# Editing an antibody against a Leisingera helix-turn-helix regulator

The starting design is an antibody Fv that sits across two helices and their connecting loop on a helix-turn-helix transcriptional regulator from an unclassified Leisingera. All structures and outcomes here are model predictions, unverified by experiment.

Target: MQTGDLAALSGRSVPTFNREFRRIFGASPAQWRKQRKLDQAKGLLENTREAVTGIGLAVGYDSTSHFISAFKKQFGMTPGQFRAAIAAADP

Starting design: VH: QVQLVQSGAEVKKPGESVKVSCKASGYTFTNYFMHWVRQAPGQGLEWMGWIFFNNGVTQYNEKFKGRVTITADKSTSTAYMELSSLRSEDTAVYYCARAYYELGYWGQGTTVTVSS VL: DIQMTQSPSSLSASVGDRVTITCKASQNVDSYVAWYQQKPGKAPKLLISSYNKLQSGVPSRFSGSGSGTDFTLTISSLQPEDFATYFCQQSDDYPYTFGQGTKVEIK

Backbone model:
């Protein structure tokens, strides 16, 4: 669901919605959607064995390097490092 | 329980196209990859590509680039694989699969025969 | 493309035998290897993911090992239902590729 869809459902202008959204969630709607994409990627890394490049593409990154950088920025490690960590913790 | 049911066998002539369907049942979420894999008679398995059901993003094996198109219809939980400009070496069983996971489910296969 | 080379191409074995099938990747594929069983006229069945993760419902006599370029599927005590063709597959890089298969036949 895009920012405009949420604003329309709330009956607010996009600028008003963005200000209220940031106040509540600590991130703009755009930043929040980026975090959601990376959360989705994290889930795919956990629940599939698809190649990292394919997961980045599937969640909306057109560049694997941008995906890796963004993932590392949000989670503190690369997608590959994340998979290695969860594999070591596998019950 | 997940089931993948594929469309029936096809007989084609060289130069024609074939479109195979794969209907998923037993779940409604779209956060998964559907793969297509083929197997020529007496041969091994060959990965053709995948589609991410959530948004329709695809990845193809470069060998089939320009000839294969993978699509999905979320409303019917159905994936499609279309292979164009068929050749005799495209004679194979075509599988859809959701691989790697406790959900490593495969369709029953669709035999495509290309003969002149 | 990453080539997956299986050994042997075929083998004959008796019920109760220990069977070892190897798969060598042409480059490091980390842990991104799966093993499949296929019986005539049937779709492949996933046995092992992530080189050593046994799938639900797969008997414990199946195990996977290896790393990097060299991977092994072991059947500790072959059973009548295990006579089939086995494939390895890598998912480290595109295109995903399969080994040529190993046919396990009854002696």
């Amino acid at each position: 669901m895009q920012t405009g869809d949420l604003a329309a459902l709330s009956g607010r202008s996009v600028p008003t919605f963005n200000r209220e959204f940031r106040r509540i969630f600590g991130a703009s709607p755009a930043q929040w959607r980026k975090q959601r994409k990376l959360d989705q990627a994290k889930g795919l890394l956990e629940n599939t064995r698809e190649a990292v490049t394919g997961i980045g593409l599937a969640v909306g990154y057109d560049s694997t390097s941008h995906f890796i950088s963004a993932f590392k920025k949000q989670f503190g490690m690369t997608p590959g490092q994340f998979r290695a960590a969860i594999a070591a913790a596998d019950p | 329980q997940v089931q993948l049911v594929q469309s029936g066998a096809e007989v084609k002539k060289p130069g024609e196209s074939v479109k195979v369907s794969c209907k998923a049942s037993g779940y409604t979420f779209t956060n998964y990859f559907m793969h297509w894999v083929r197997q020529a008679p007496g041969q091994g398995l060959e990965w053709m590509g995948w589609i991410f059901f959530n948004n329709g993003v695809t990845q193809y094996n470069e060998k089939f680039k320009g000839r294969v198109t993978i699509t999905a219809d979320k409303s019917t939980s159905t994936a499609y694989m279309e292979l164009s400009s068929l050749r005799s070496e495209d004679t194979a069983v075509y599988y859809c699969a959701r691989a790697y996971y406790e959900l490593g489910y495969w369709g029953q296969g669709t035999t495509v025969t290309v003969s002149s | 493309d990453i080539q997956m080379t299986q050994s042997p191409s075929s083998l004959s074995a008796s019920v109760g035998d220990r069977v070892t099938i190897t798969c060598k990747a042409s480059q490091n594929v980390d842990s991104y290897v799966a093993w499949y069983q296929q019986k005539p006229g049937k779709a492949p069945k996933l046995l092992i993911s992530s080189y050593n993760k046994l799938q639900s419902g797969v008997p414990s006599r199946f195990s996977g090992s290896g790393s990097g370029t060299d991977f092994t599927l072991t059947i500790s005590s072959l059973q009548p239902e295990d006579f089939a063709t086995y494939f390895c597959q890598q998912s480290d890089d595109y295109p995903y590729t399969f080994g040529q298969g190993t046919k396990v036949e009854i002696k």

Numbering runs sequentially along each chain. Binder residues are marked VH or VL, and unmarked residues are the target's.

VH Phe33, Trp50, Phe52 and Val57 cover a largely nonpolar patch formed by Leu44, Gly54, Leu57 and Ala58. In the target's loop, Glu50 hydrogen-bonds with VH His35 and VL Tyr96, and Arg49 with VL Ser50 and Ser91. This design is the current lead until a mutant beats it.

## VH Tyr101 to Ser

Q: VH Tyr101 rests against Asn47. If the current lead acquires this edit, which way does predicted binding move?

A: Probably nowhere, so the lead stays. The serine forms a backbone-to-backbone hydrogen bond with Asn47, which suggests the ring is dispensable.

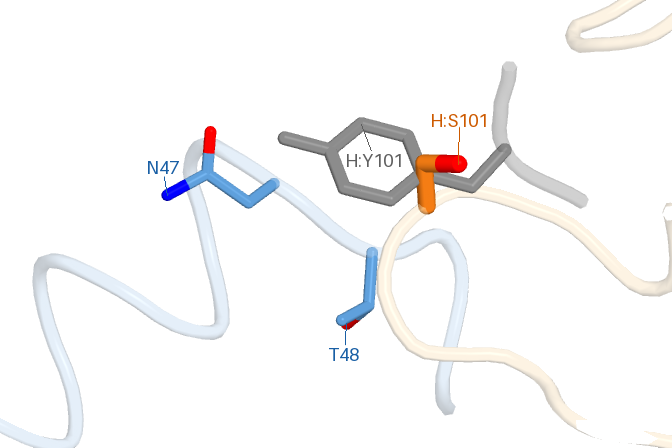
VH Tyr101 to Ser near Asn47 and Thr48, with the old side chain gray, the new one orange and target residues blue. Dashes in these pictures mark polar contacts in a single prediction; only those that persist from model to model count as bonds in the text.

## VH Asn54 to Leu, VL Ser50 to Arg

Q: VH Asn54 grazes Gln40, and VL Ser50 hydrogen-bonds to Arg49. Does predicted binding go up, down or stay flat?

A: Far down, with no reliable pose. A new arginine beside Arg49 may be repelled, though neither edit is tested alone.

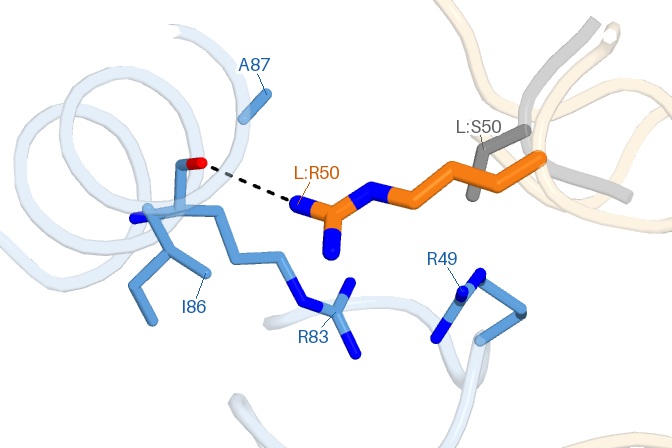
VL Ser50 to Arg near Arg49, Arg83 and Ala87.

## VL Ser91 to Thr, VL Tyr94 to Val

Q: VL Ser91 hydrogen-bonds to the Arg49 backbone, and VL Tyr94 covers Ala51 and Gly54. Are these edits worth keeping?

A: No, predicted binding declines steeply and the pose becomes uncertain. Valine may be too short to cover those small residues, but threonine could share the blame.

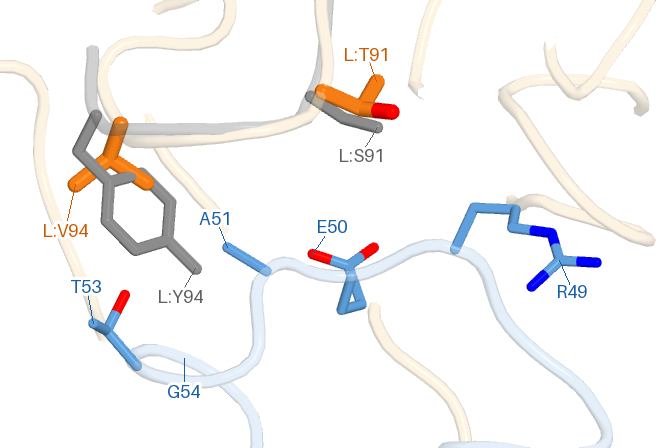
VL Ser91 to Thr and Tyr94 to Val near Arg49, Ala51 and Gly54.

## VH Tyr100 to Asn, VL Lys53 to Phe

Q: VH Tyr100 has no consistent target contact, and VL Lys53 brushes Asp90. How does this mutant compare with the current lead?

A: It is predicted to bind far more weakly, without settling into a clear position. The sparse original contacts do not explain this.

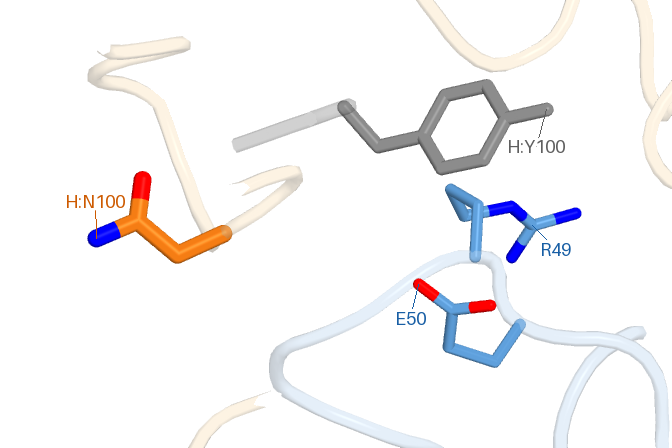
VH Tyr100 to Asn, overlaid on the earlier design's pose near Arg49 and Glu50.

## VL Asp92 to Lys

Q: VL Asp92 only skims Ala51. Could lysine give a tighter hold?

A: Yes, the modelled hold is tighter, and this mutant becomes the current lead. Lysine also just skims Ala51, so direct contacts leave the benefit of this charge reversal unexplained.

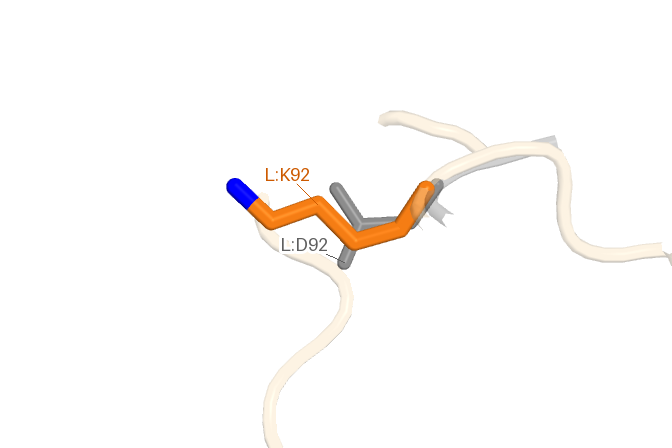
VL Asp92 to Lys, with no target residue close enough to draw.

## VH Val57 to Met, VH Ala99 to Arg, VL Ser50 to Trp, VL Ser91 to Ile

Q: VH Val57 contacts Leu57 and Ala58, VH Ala99 grazes Thr48 and Glu50, and both VL serines hydrogen-bond to Arg49. Is this set an improvement or a liability?

A: A large predicted liability. Methionine keeps valine's contacts, and arginine only brushes the loop. Tryptophan lies against Arg49, Arg83 and Ala87, and isoleucine against Arg49, but both hydrogen bonds vanish. Nonpolar bulk may be a poor substitute for them.

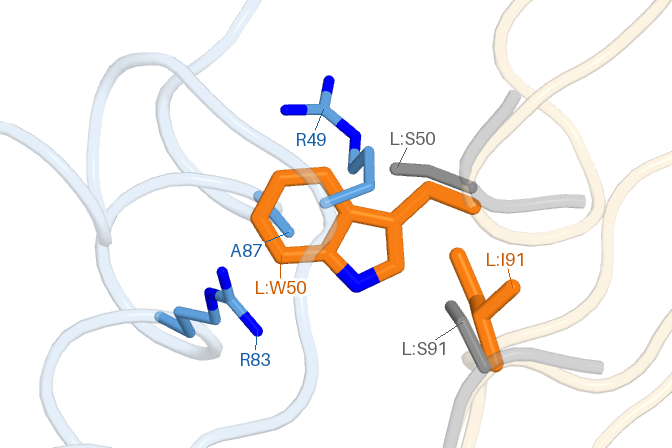
VL Ser50 to Trp and Ser91 to Ile near Arg49, Arg83 and Ala87.

## VH Phe33 to Asn, VL Tyr32 to Leu, VL Ser50 to Val, VL Tyr96 to Phe

Q: VH Phe33 contacts Leu44, Glu50 and Ala58, and VL Tyr32 meets Arg83. VL Ser50 hydrogen-bonds to Arg49, and VL Tyr96 to Glu50 and the Ala51 backbone. Where would these edits move predicted binding?

A: Sharply downward, leaving no trustworthy pose. Losing a central ring and the hydroxyls that engage the loop probably removes too much at once.

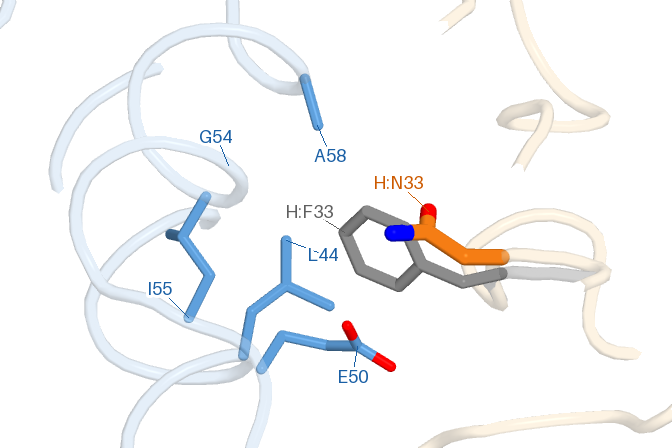
VH Phe33 to Asn, overlaid on the earlier design's pose near Leu44, Glu50 and Ala58.

## VH Trp50 to Phe, VH Tyr100 to Phe

Q: VH Trp50 covers Gly54, and in the current lead VH Tyr100 contacts Leu44, Asn47 and Thr48. Up, down or flat?

A: Down, the model predicts. VH Phe50 still covers Gly54, joined by VH Phe33, but VH Phe100 barely reaches Asn47 and VL Ser91 loses its hydrogen bond. The smaller side chains may seat the loop less well.

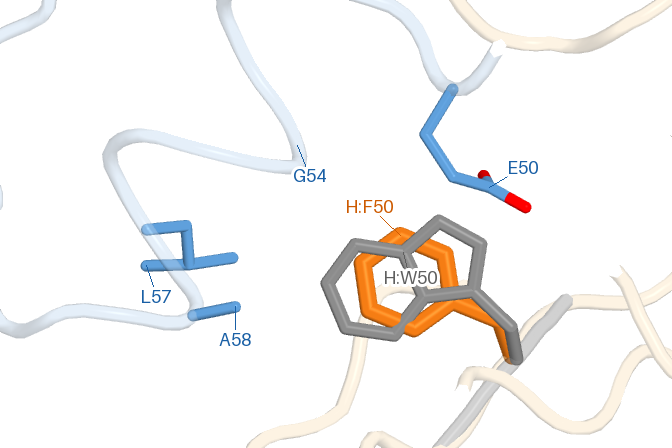
VH Trp50 to Phe near Glu50, Gly54 and Ala58.

## VH Phe52 to Leu, VH Val57 to Ile

Q: VH Phe52 lies on Leu44 and Ala58, and VH Val57 on Leu57 and Ala58. Is this pair worth adopting?

A: No, predicted binding falls heavily and no dependable pose emerges. Both edits stay hydrophobic, so shape probably matters on this patch.

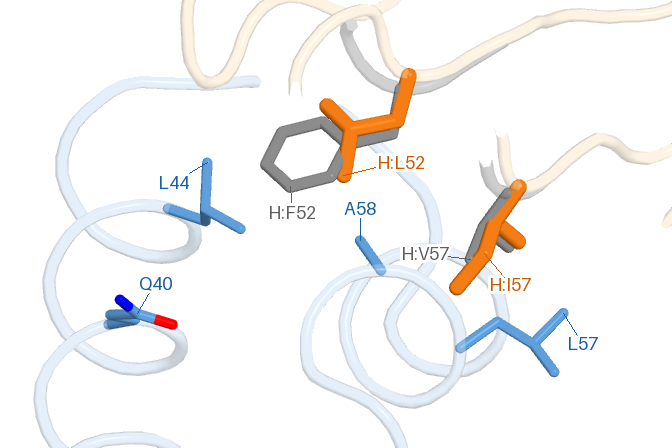
VH Phe52 to Leu and Val57 to Ile near Leu44, Leu57 and Ala58.

## VH Phe52 to Met

Q: VH Phe52 contacts Leu44 and Ala58. How does the methionine mutant compare with the current lead?

A: It is expected to bind far more weakly. Methionine touches the same residues, and VH Gln59 gains contact with Leu57, so lost partners are not the explanation. A flexible chain may fit less well than phenylalanine's flat ring.

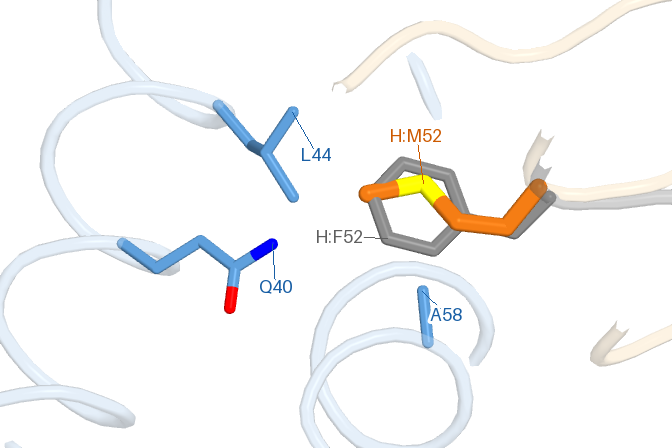
VH Phe52 to Met near Gln40, Leu44 and Ala58.

## VL Ser49 to Tyr, VL Tyr94 to His

Q: VL Ser49, in the framework, grazes Arg49, and VL Tyr94 covers Ala51 and Gly54. Could these edits tighten the hold?

A: No, the predicted hold is looser. The new tyrosine finds no stable contact, and histidine only brushes Ala51, Thr53 and Gly54. Reduced coverage there is a plausible cause.

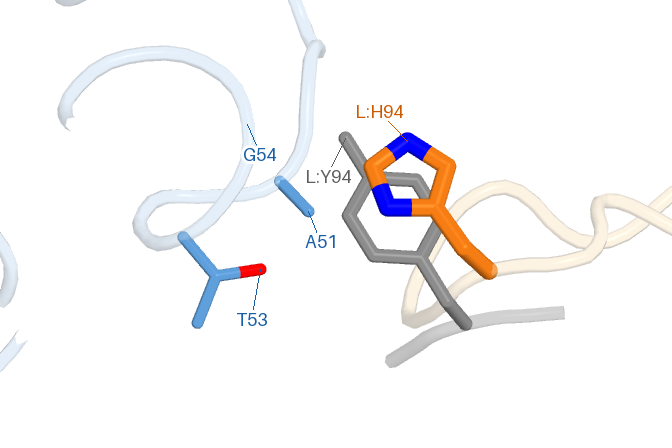
VL Tyr94 to His near Ala51, Thr53 and Gly54.

## VH Phe29 to Asn, VH Ala99 to Asp, VL Val33 to Leu, VL Ser91 to His

Q: VH Phe29 and VL Val33 lack steady target contacts, VH Ala99 grazes Thr48 and Glu50, and VL Ser91 hydrogen-bonds to the Arg49 backbone. Improvement or liability?

A: Predicted binding improves, and all four edits join the current lead. Aspartate contacts Thr48, forms a salt bridge with Arg49 and hydrogen-bonds to its backbone, despite the like charge of nearby Glu50. Histidine keeps serine's hydrogen bond and also presses against Arg49, while the other two remain out of contact. VH Trp50 and VL Tyr94 gain hydrogen bonds to Glu50. This richer polar network likely helps, though credit cannot be divided here.

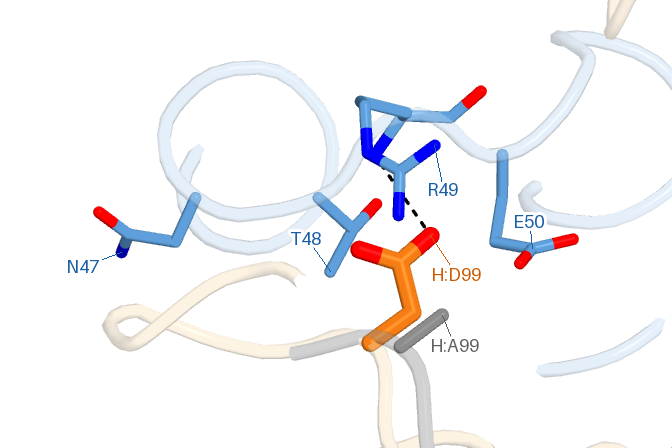
VH Ala99 to Asp near Thr48, Arg49 and Glu50.

## VH Glu102 to Gly, VL Tyr32 to Glu

Q: VH Glu102 has no lasting target contact, and VL Tyr32 leans on Arg83. Which way would these edits move predicted binding?

A: Upward, most likely, and both are carried forward. Glycine just reaches Arg49, and glutamate just reaches Arg83. VH Tyr101 and VL Ser50 now press on Arg49, and VH Asp99 on Glu50, while a few other contacts fade. A snugger fit around Arg49 may explain the gain.

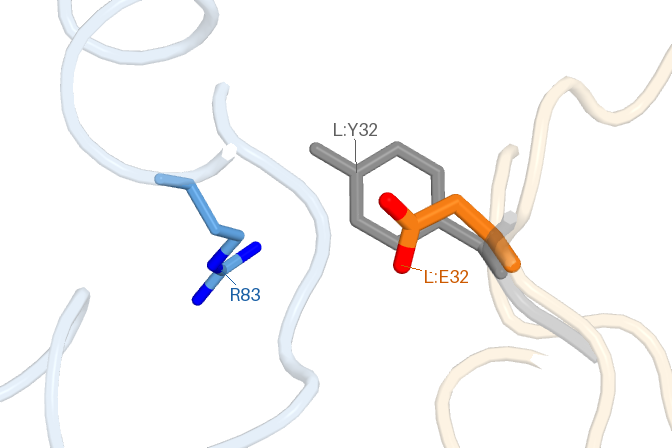
VL Tyr32 to Glu near Arg83.

## VH Phe52 to Trp, VH Gly102 to Asp, VL Ser49 to Gly, VL Tyr96 to Lys

Q: VH Phe52 contacts Gln40, Leu44 and Ala58. VH Gly102 grazes Arg49, which VL Ser49 now hydrogen-bonds. VL Tyr96 hydrogen-bonds to Glu50 and the Ala51 backbone. Up, down or flat?

A: Down, by prediction. Tryptophan trades Gln40 for Val59, aspartate meets Arg49, and glycine loses contact. Lysine forms a salt bridge with Glu50 but abandons Ala51. Hydrogen bonds from VH Asn31 to Gln40 and VH Asp99 to the Glu50 backbone also disappear, and the losses apparently outweigh the gains.

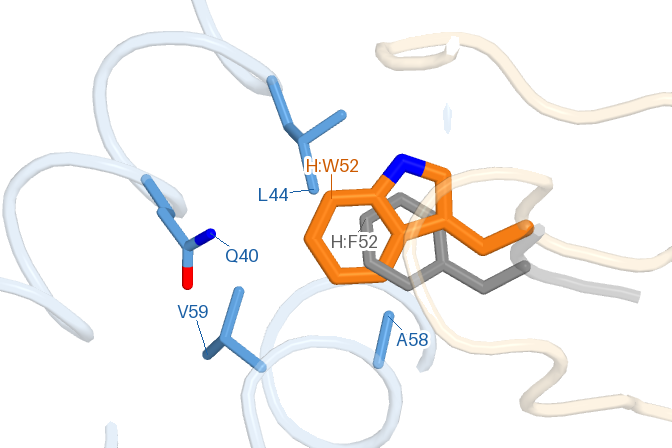
VH Phe52 to Trp near Gln40, Leu44, Ala58 and Val59.

## VH Asp99 to Ala

Q: VH Asp99 contacts Thr48 and Glu50 and hydrogen-bonds to the Arg49 and Glu50 backbone. Would this reversion be worth keeping?

A: No, predicted binding declines. Alanine only grazes Glu50, and VL Ser49 and Ser50 lose contacts with Arg49. This single edit isolates aspartate's value, which probably lies in securing the loop's backbone.

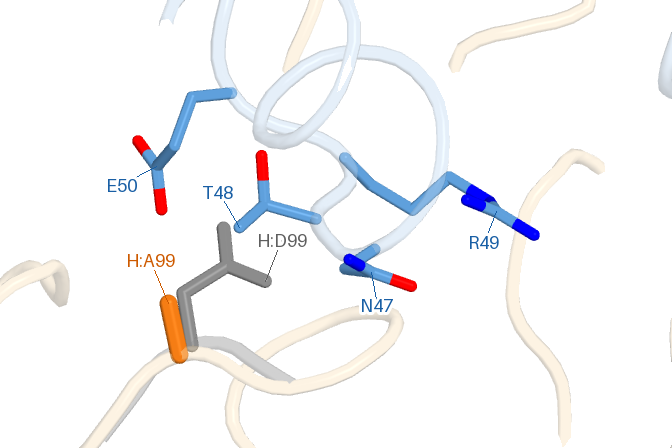
VH Asp99 to Ala near Thr48, Arg49 and Glu50.

## VH Tyr101 to His

Q: VH Tyr101 contacts Asn47 and Arg49 and shares a backbone hydrogen bond with Asn47. How does this mutant compare with the current lead?

A: It is predicted to bind about equally, so the lead stays. Histidine keeps the Asn47 interactions, although several Arg49 contacts lapse. As with serine, the backbone bond seems to matter more than the side chain.

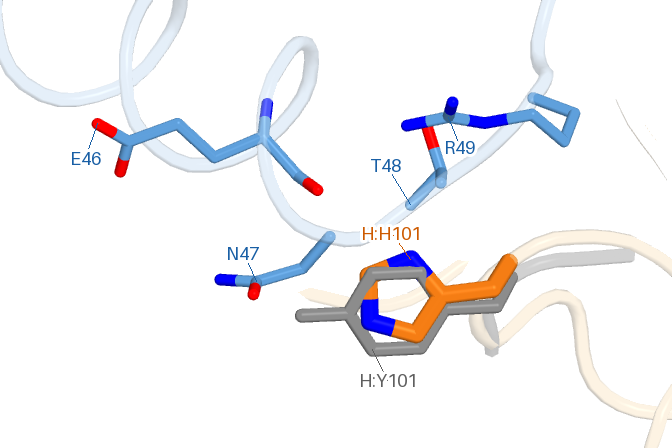
VH Tyr101 to His near Asn47 and Arg49.

## VL Ser49 to Gly

Q: VL Ser49 rests against Arg49 and hydrogen-bonds to it. Could glycine give a tighter hold?

A: No, the modelled hold stays similar and the lead is unchanged. Glycine barely reaches Arg49, so this hydrogen bond appears expendable, perhaps because Arg49 has other partners.

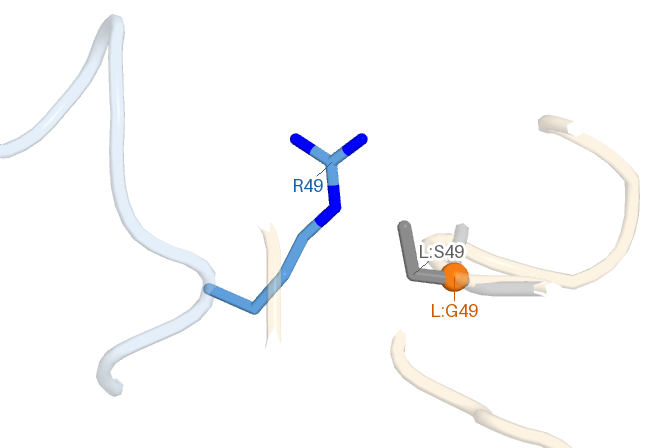
VL Ser49 to Gly near Arg49.

## What this target wants

The best design carries VH Asn29, Asp99 and Gly102 with VL Glu32, Leu33, His91 and Lys92. It is predicted to bind far better than the start, with a confidently modelled interface.

Final design: VH: QVQLVQSGAEVKKPGESVKVSCKASGYTNTNYFMHWVRQAPGQGLEWMGWIFFNNGVTQYNEKFKGRVTITADKSTSTAYMELSSLRSEDTAVYYCARDYYGLGYWGQGTTVTVSS VL: DIQMTQSPSSLSASVGDRVTITCKASQNVDSELAWYQQKPGKAPKLLISSYNKLQSGVPSRFSGSGSGTDFTLTISSLQPEDFATYFCQQHKDYPYTFGQGTKVEIK

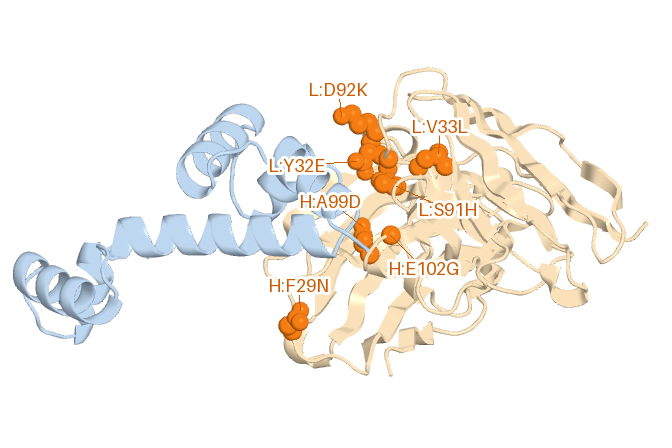
The final complex, with the target pale blue, the binder pale orange and side chains that differ from the start as orange spheres.

The predictions favor polar partners for the Arg49–Ala51 loop, with aspartate at VH 99 the best-supported choice. Hydrogen bonds from VH His35 and VL Ser50, His91 and Tyr96 complete that network. Over Leu44, Gly54, Leu57 and Ala58, they favor phenylalanine at VH 52, alongside the retained VH Phe33, Trp50 and Val57 and VL Tyr94. Lysine at VL 92 helps for unclear reasons, while VH 101 and VL 49 tolerate smaller side chains.

The predictions argue against methionine at VH 52. Less certainly, since these edits come in groups, they disfavor shrinking the other rings over the nonpolar patch, adding positive charge beside Arg49, and trading the loop's hydrogen-bond partners for nonpolar side chains.